# Reading a nanobody interface on a cupin domain

Our target is a cupin type-2 domain-containing protein from a Cyclobacteriaceae bacterium: MAIRLITDVKSSDLNIKKIFKSDSCETLLFKLKKGEEIPNHVTQKKALLIMHKGKVVFHINTTDIELISGNTYEIPKDEVHNVKARADAIFFIVR

Our starting binder is a nanobody of 113 residues: DVQLVESGGGLVQPGGSLRLSCAASESIFKFSAMAWYRQGPGEQRELVAVIFGDGTSRYADSVKGRFTISRDNAKNMVYLLMSNLRPEDTAVYYCNRLFGEPWGQGTQVTVSS

Predicted starting complex, target first:
Amino acid sequence: MAIRLITDVKSSDLNIKKIFKSDSCETLLFKLKKGEEIPNHVTQKKALLIMHKGKVVFHINTTDIELISGNTYEIPKDEVHNVKARADAIFFIVR
Amino acid sequence: DVQLVESGGGLVQPGGSLRLSCAASESIFKFSAMAWYRQGPGEQRELVAVIFGDGTSRYADSVKGRFTISRDNAKNMVYLLMSNLRPEDTAVYYCNRLFGEPWGQGTQVTVSS
Repeated sequence: MAIRLITDVKSSDLNIKKIFKSDSCETLLFKLKKGEEIPNHVTQKKALLIMHKGKVVFHINTTDIELISGNTYEIPKDEVHNVKARADAIFFIVR
Repeated sequence: DVQLVESGGGLVQPGGSLRLSCAASESIFKFSAMAWYRQGPGEQRELVAVIFGDGTSRYADSVKGRFTISRDNAKNMVYLLMSNLRPEDTAVYYCNRLFGEPWGQGTQVTVSS
């Protein structure tokens, strides 16, 4: 049985790596340096954001939501949002 | 109604270039981050590049410096300029919204001498 460390996943310009896929769901890993962002966009399907480490501000509609380690947030489909890292951050998206 | 149409693939020699095009319906394109993916023989589909509505773009390490993603918001088009192609770039290339479904037919790129 192989145990994998999240920290062994290398950073990339893309900021996104699929770390799990099954027939019904997939899990994506996001790694952002302080000050980096995921610009405004929408998602086609509802998704669960799980904060692993650091701090981000999740902006949706007119609301800023601070997310830190252990927080989760359900991202509604078709709503414009962005994510800005206030510290080096690692979070997962399950969809 | 066809929502995603990829084109521009073909057979090219190593070191060559190709420009892929993606025509998307307005409903797919509006407010979406658009992306190119590829699926090589026996491989899972992988994200290659993404471009956001403001023009911000990001790339997988394997293609950074060789591929350029761009978009034309007025025409609902996304492009992938592939330069300095290698045999490992051989794949069916797909465009979509970032994390979107469903998928188009894709366009085959084959890099071989």

The site includes the target's stretch from Ser11 to Lys18, much of the run from Glu36 to Gln44, and residues such as Leu28, Val80 and Arg95. Numbering is sequential along each chain, with no antibody scheme. Every structure and outcome here is a computed prediction, and none comes from an assay. We compare each design with the best so far, the incumbent.

## The edge at target Asp13

We begin with serine 57 to asparagine, tyrosine 59 to valine and glycine 100 to aspartate, and the predicted binding verdict is neutral. In CDR2, position 59 loses its backbone hydrogen bond to target Asp13, while in CDR3, Asp100 settles against target Gln44. The starting nanobody stays.

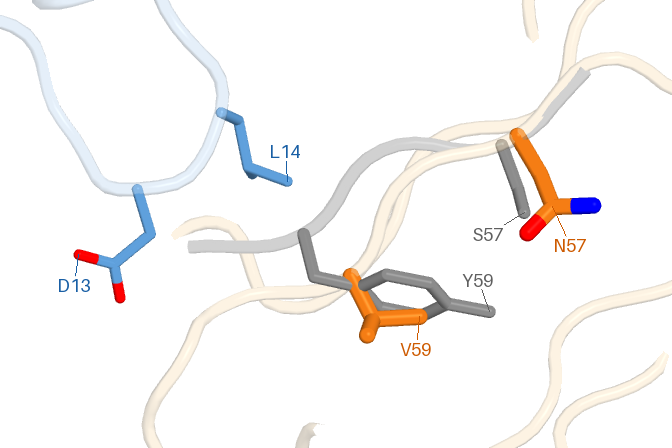
Tyrosine 59 to valine and serine 57 to asparagine, with old side chains gray, new ones orange, and target Asp13 and Leu14 blue. The close-ups each come from a single predicted structure, whose polar contacts are dashed; a bond that most other predictions lack is treated as absent in the text.

With tyrosine 59 to valine alone, predicted affinity decreases relative to the incumbent. The bond to target Asp13 goes again, as does binder Phe99's contact with target Arg95. We can infer that one or both of the earlier companion replacements offset this cost.

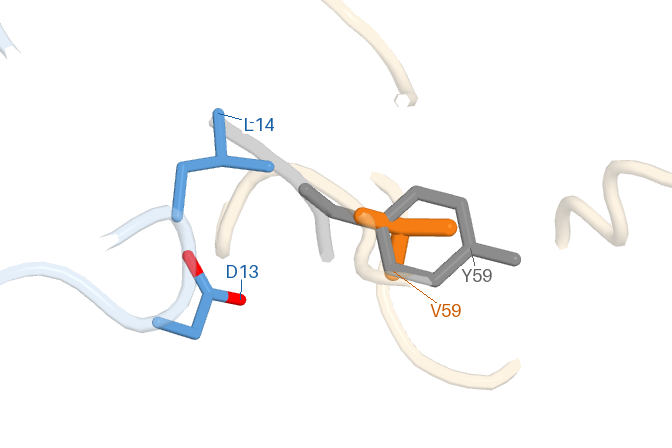
Tyrosine 59 to valine, beside target Asp13 and Leu14.

## Along the target's Pro39 to Gln44 loop

Replace phenylalanine 31 with asparagine, and modelled binding is enhanced. This CDR1 residue keeps its backbone hydrogen bond with target Val42 and its contact with Val80, and now also rests against Val42. A smaller, polar side chain may sit more comfortably along this loop. This design becomes the incumbent.

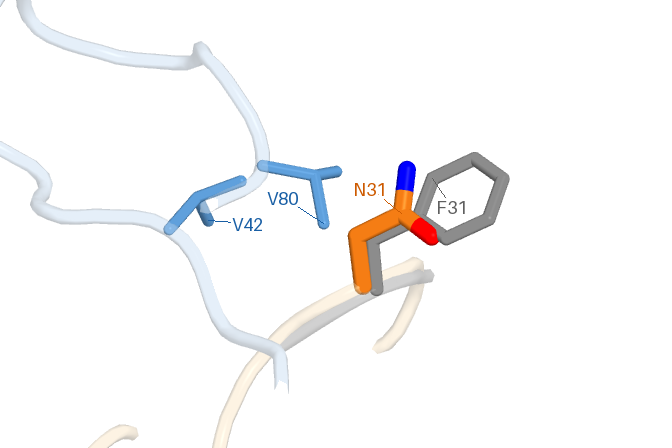
Phenylalanine 31 to asparagine, with target Val42 and Val80.

Following serine 32 to isoleucine, valine 50 to phenylalanine and phenylalanine 52 to tryptophan, the nanobody is predicted to bind more strongly. Ile32 reaches target Gln44. In CDR2, Phe50 covers target Leu14 and Ile16, and Trp52 adds target Ile16 to the old ring's contacts with Ile38, Pro39 and His41. Binder Arg58 also changes partners, gaining a salt bridge to target Glu36. Larger side chains plausibly bury more nonpolar surface, though this design cannot apportion the credit. We carry all three forward.

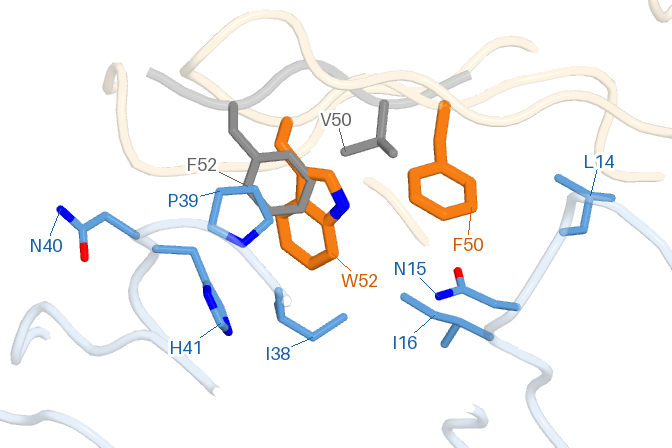
Phenylalanine 52 to tryptophan and valine 50 to phenylalanine, with target Leu14 to Ile16 and Ile38 to His41.

For asparagine 31 to tyrosine, the computed binding verdict is favorable. Tyrosine keeps the backbone bond to target Val42 and the contacts with His41 and Val42, and extends to Asn40 and Val80. Since phenylalanine trails asparagine in the earlier background, the benefit may lie in combining reach with a polar tip. Tyr31 joins the incumbent.

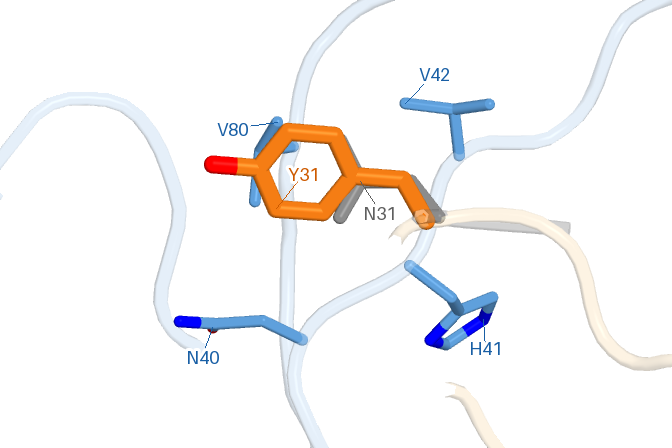
Asparagine 31 to tyrosine, against target Asn40, His41, Val42 and Val80.

## Around target Leu14 and Ile16

Now take phenylalanine 50 to glycine, arginine 58 to leucine and leucine 98 to asparagine: predicted affinity falls far below the incumbent's. Gly50 has no side chain to cover target Leu14 and Ile16, and Leu58 cannot pair with target Glu36. CDR3 gains backbone hydrogen bonds to target Arg95, including one from Asn98, but these apparently fail to compensate.

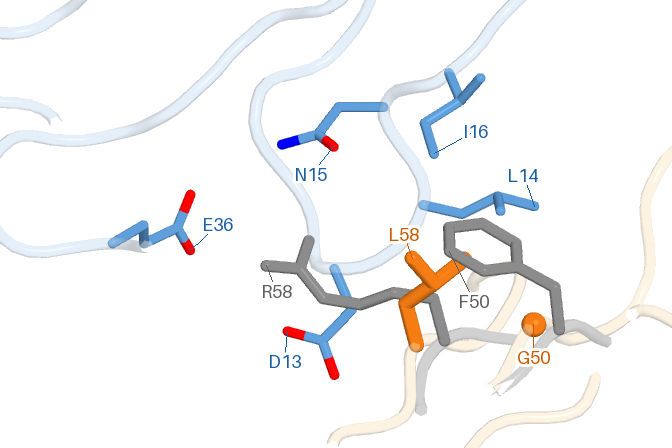
Arginine 58 to leucine and phenylalanine 50 to glycine, with target Asp13 to Ile16 and Glu36.

Change phenylalanine 99 to leucine, and modelled binding is diminished. The CDR3 ring spans target Ile16, Lys17, Lys18 and Leu28, whereas leucine holds only Lys18 and Leu28. Being hydrophobic seems insufficient without the ring's breadth.

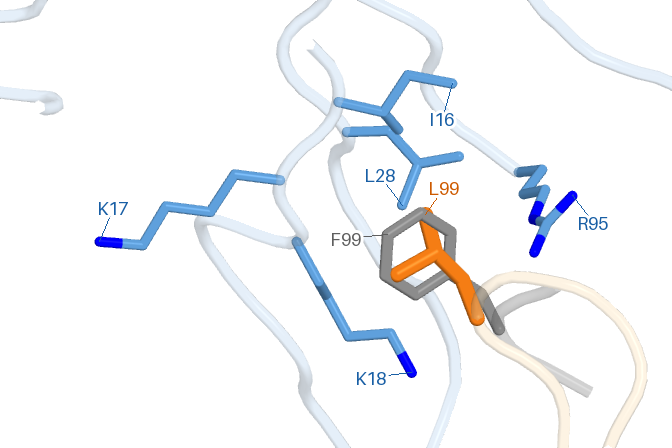
Phenylalanine 99 to leucine, among target Ile16, Lys17, Lys18 and Leu28.

After tryptophan 52 to tyrosine, the nanobody is expected to bind far more weakly. Tyrosine meets target Glu37 and Pro39 but loses Ile16, Ile38 and His41. The nanobody shifts, and its Tyr31 loses the backbone bond to target Val42. The larger indole probably bridges the two target segments in a way that a phenol cannot.

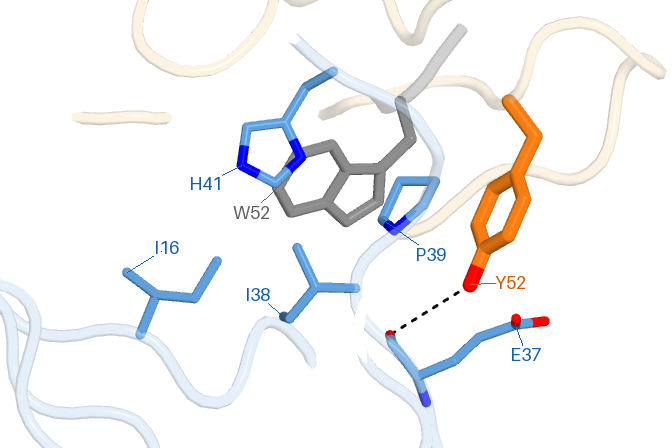
Tryptophan 52 to tyrosine, with target Ile16, Glu37, Ile38, Pro39 and His41.

## Across the three binder loops

Looking at tyrosine 31 to valine, isoleucine 32 to valine and phenylalanine 99 to leucine, the predicted binding verdict is strongly unfavorable. Val31 retains only target Val42, Val32 lets go of target Gln44, and Leu99 again misses target Ile16 and Lys17, despite a new backbone bond to Lys18. The drop exceeds that for Leu99 alone, suggesting that the smaller CDR1 residues add a cost.

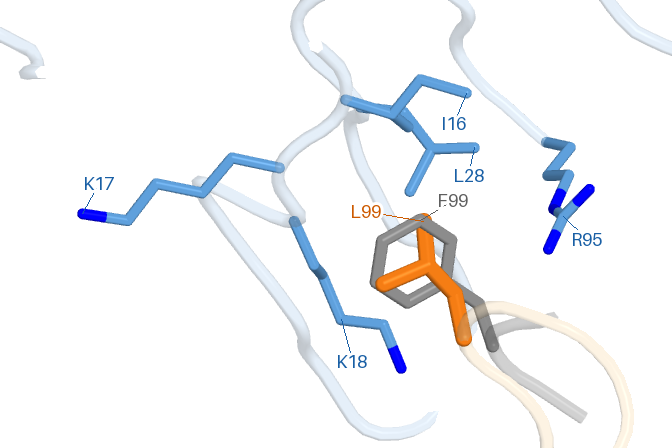
Phenylalanine 99 to leucine, near target Ile16 to Lys18, Leu28 and Arg95.

With arginine 58 to lysine, computed affinity roughly matches the incumbent's. Lysine gives up target Asn15 and the hydrogen bond to the Asp13 backbone, yet still lies along Asp13 and Leu14 and pairs with Glu36. A long, positive side chain may be the main requirement. We keep arginine.

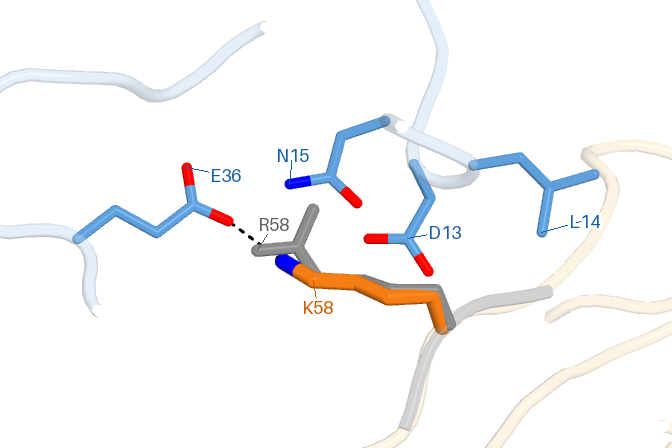
Arginine 58 to lysine, with target Asp13, Leu14, Asn15 and Glu36.

Change phenylalanine 50 to valine, its starting identity, and predicted binding is greatly diminished. Valine only grazes target Leu14 and no longer reaches Ile16. This isolates one member of the earlier trio, and supports the idea that covering this nonpolar patch matters.

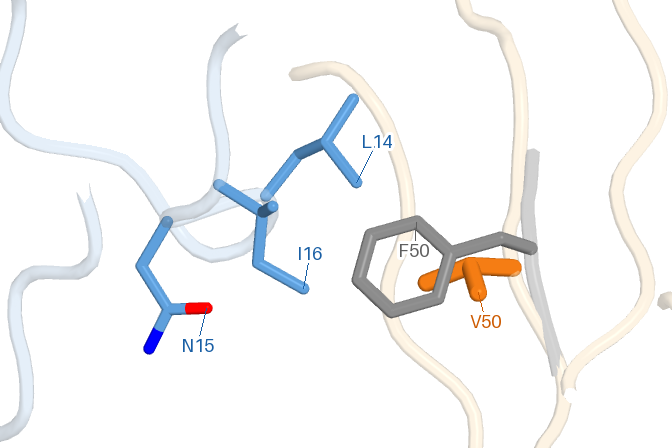
Phenylalanine 50 to valine, beside target Leu14, Asn15 and Ile16.

Following tyrosine 31 to serine, isoleucine 32 to leucine and arginine 58 to serine, the nanobody is predicted to bind much more weakly. Ser31 keeps just the backbone bond to target Val42, Leu32 loses target Gln44, and Ser58 has no charge to offer target Glu36. The losses arrive together, so we cannot weigh them separately.

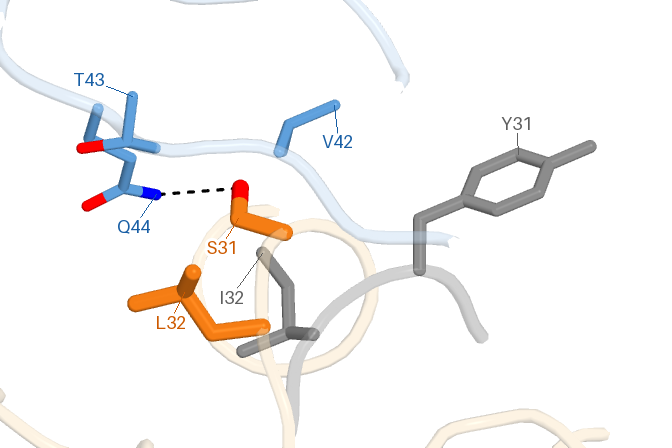
Tyrosine 31 to serine and isoleucine 32 to leucine near target Val42, Thr43 and Gln44, with the old binder laid onto the new pose.

For phenylalanine 99 to isoleucine, the modelled binding verdict is strongly unfavorable. Isoleucine touches target Leu28 and Arg95 but leaves Ile16, Lys17 and Lys18. Branching close to the backbone may make it an even poorer stand-in for the flat ring than leucine.

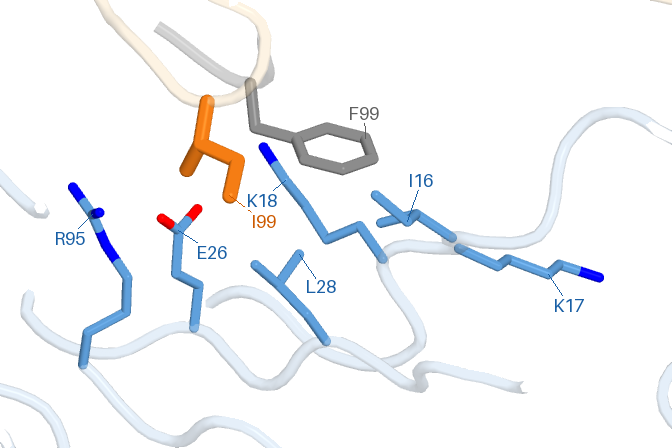
Phenylalanine 99 to isoleucine, with target Ile16 to Lys18, Glu26, Leu28 and Arg95.

Combine tyrosine 31 to lysine, isoleucine 32 to valine and phenylalanine 50 to leucine, and predicted affinity drops far below the incumbent's. The nanobody moves, bringing Val32 to target Asn40, His41 and Val80, and Leu50 to target Pro39. Lys31 lacks the backbone bond to target Val42, and binder Trp52 loses target Ile16, Ile38 and His41. Even an unchanged residue can lose its partners when others are replaced.

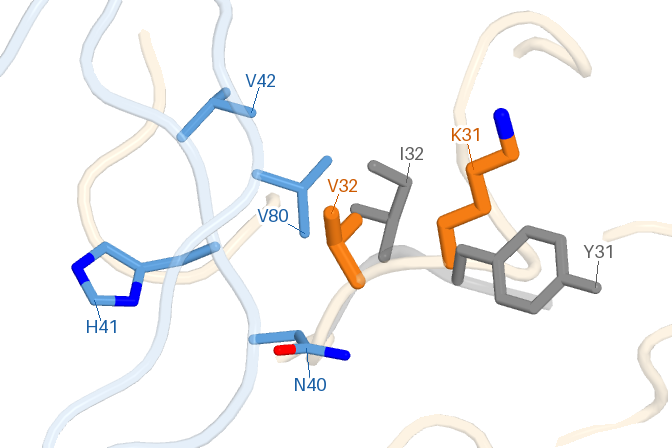
Tyrosine 31 to lysine and isoleucine 32 to valine near target Asn40 to Val42 and Val80, with the old binder laid onto the new pose.

Change arginine 58 to glycine, and computed binding is sharply diminished. The salt bridge to target Glu36 and the hydrogen bond to Asp13 vanish, and neighboring binder Tyr59 loses its own bond to target Asp13. Set beside lysine, this suggests that length and charge matter, although glycine may also loosen the backbone.

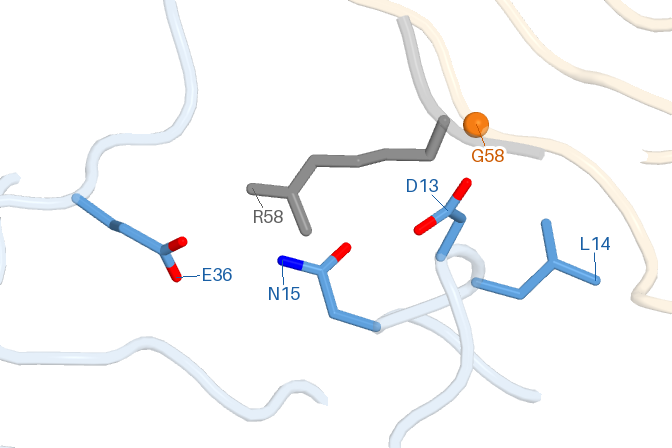
Arginine 58 to glycine, with target Asp13, Leu14, Asn15 and Glu36.

After glutamate 26 to isoleucine, isoleucine 32 to leucine and phenylalanine 99 to tryptophan, the nanobody is expected to bind more weakly. In CDR1, Ile26 loses only a marginal contact with target Gln44, which Leu32 still meets, and Trp99 keeps phenylalanine's partners. Binder Tyr31 does lose target Asn40, but the contacts offer no clear explanation.

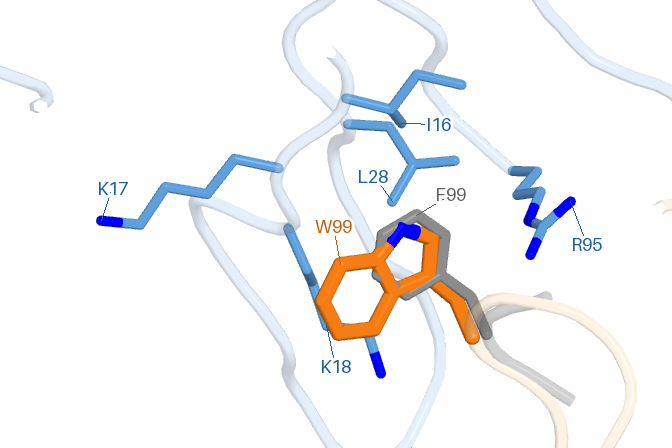
Phenylalanine 99 to tryptophan, among target Ile16 to Lys18, Leu28 and Arg95.

## The whole interface

The best design carries phenylalanine 31 to tyrosine, serine 32 to isoleucine, valine 50 to phenylalanine and phenylalanine 52 to tryptophan. It is predicted to bind far better than the start, and its interface is modelled with confidence.

Here is its sequence: DVQLVESGGGLVQPGGSLRLSCAASESIFKYIAMAWYRQGPGEQRELVAFIWGDGTSRYADSVKGRFTISRDNAKNMVYLLMSNLRPEDTAVYYCNRLFGEPWGQGTQVTVSS

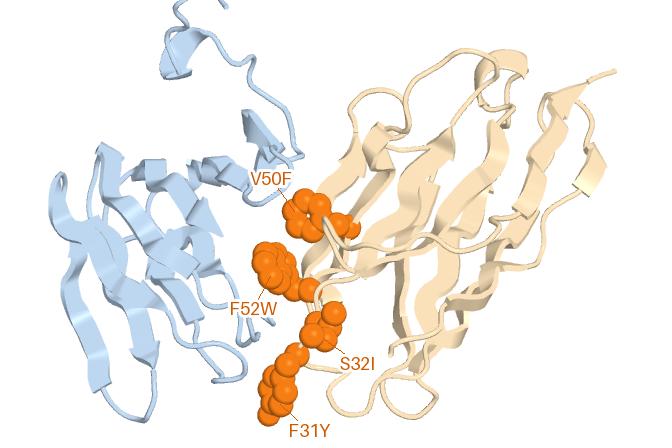
The final complex, with the target pale blue, the binder pale orange, and side chains that differ from the start as orange spheres.

So what does this target want? The predictions favor broad aromatic side chains around its Ile16: binder Phe50 reaching to target Leu14, Trp52 bridging to target Ile38, Pro39 and His41, and Phe99 spanning to target Lys18 and Leu28. In CDR1 they favor Tyr31, with its backbone bonded to target Val42. Ile32 accompanies it, though its own contribution is never isolated.

At the polar edge, they favor arginine or lysine at binder position 58, facing target Glu36, and tyrosine over valine at 59, beside target Asp13. They disfavor shrinking the aromatic residues at 50, 52 and 99, stripping the side chain from 58, and replacements that pull CDR1 away from its backbone bond to target Val42.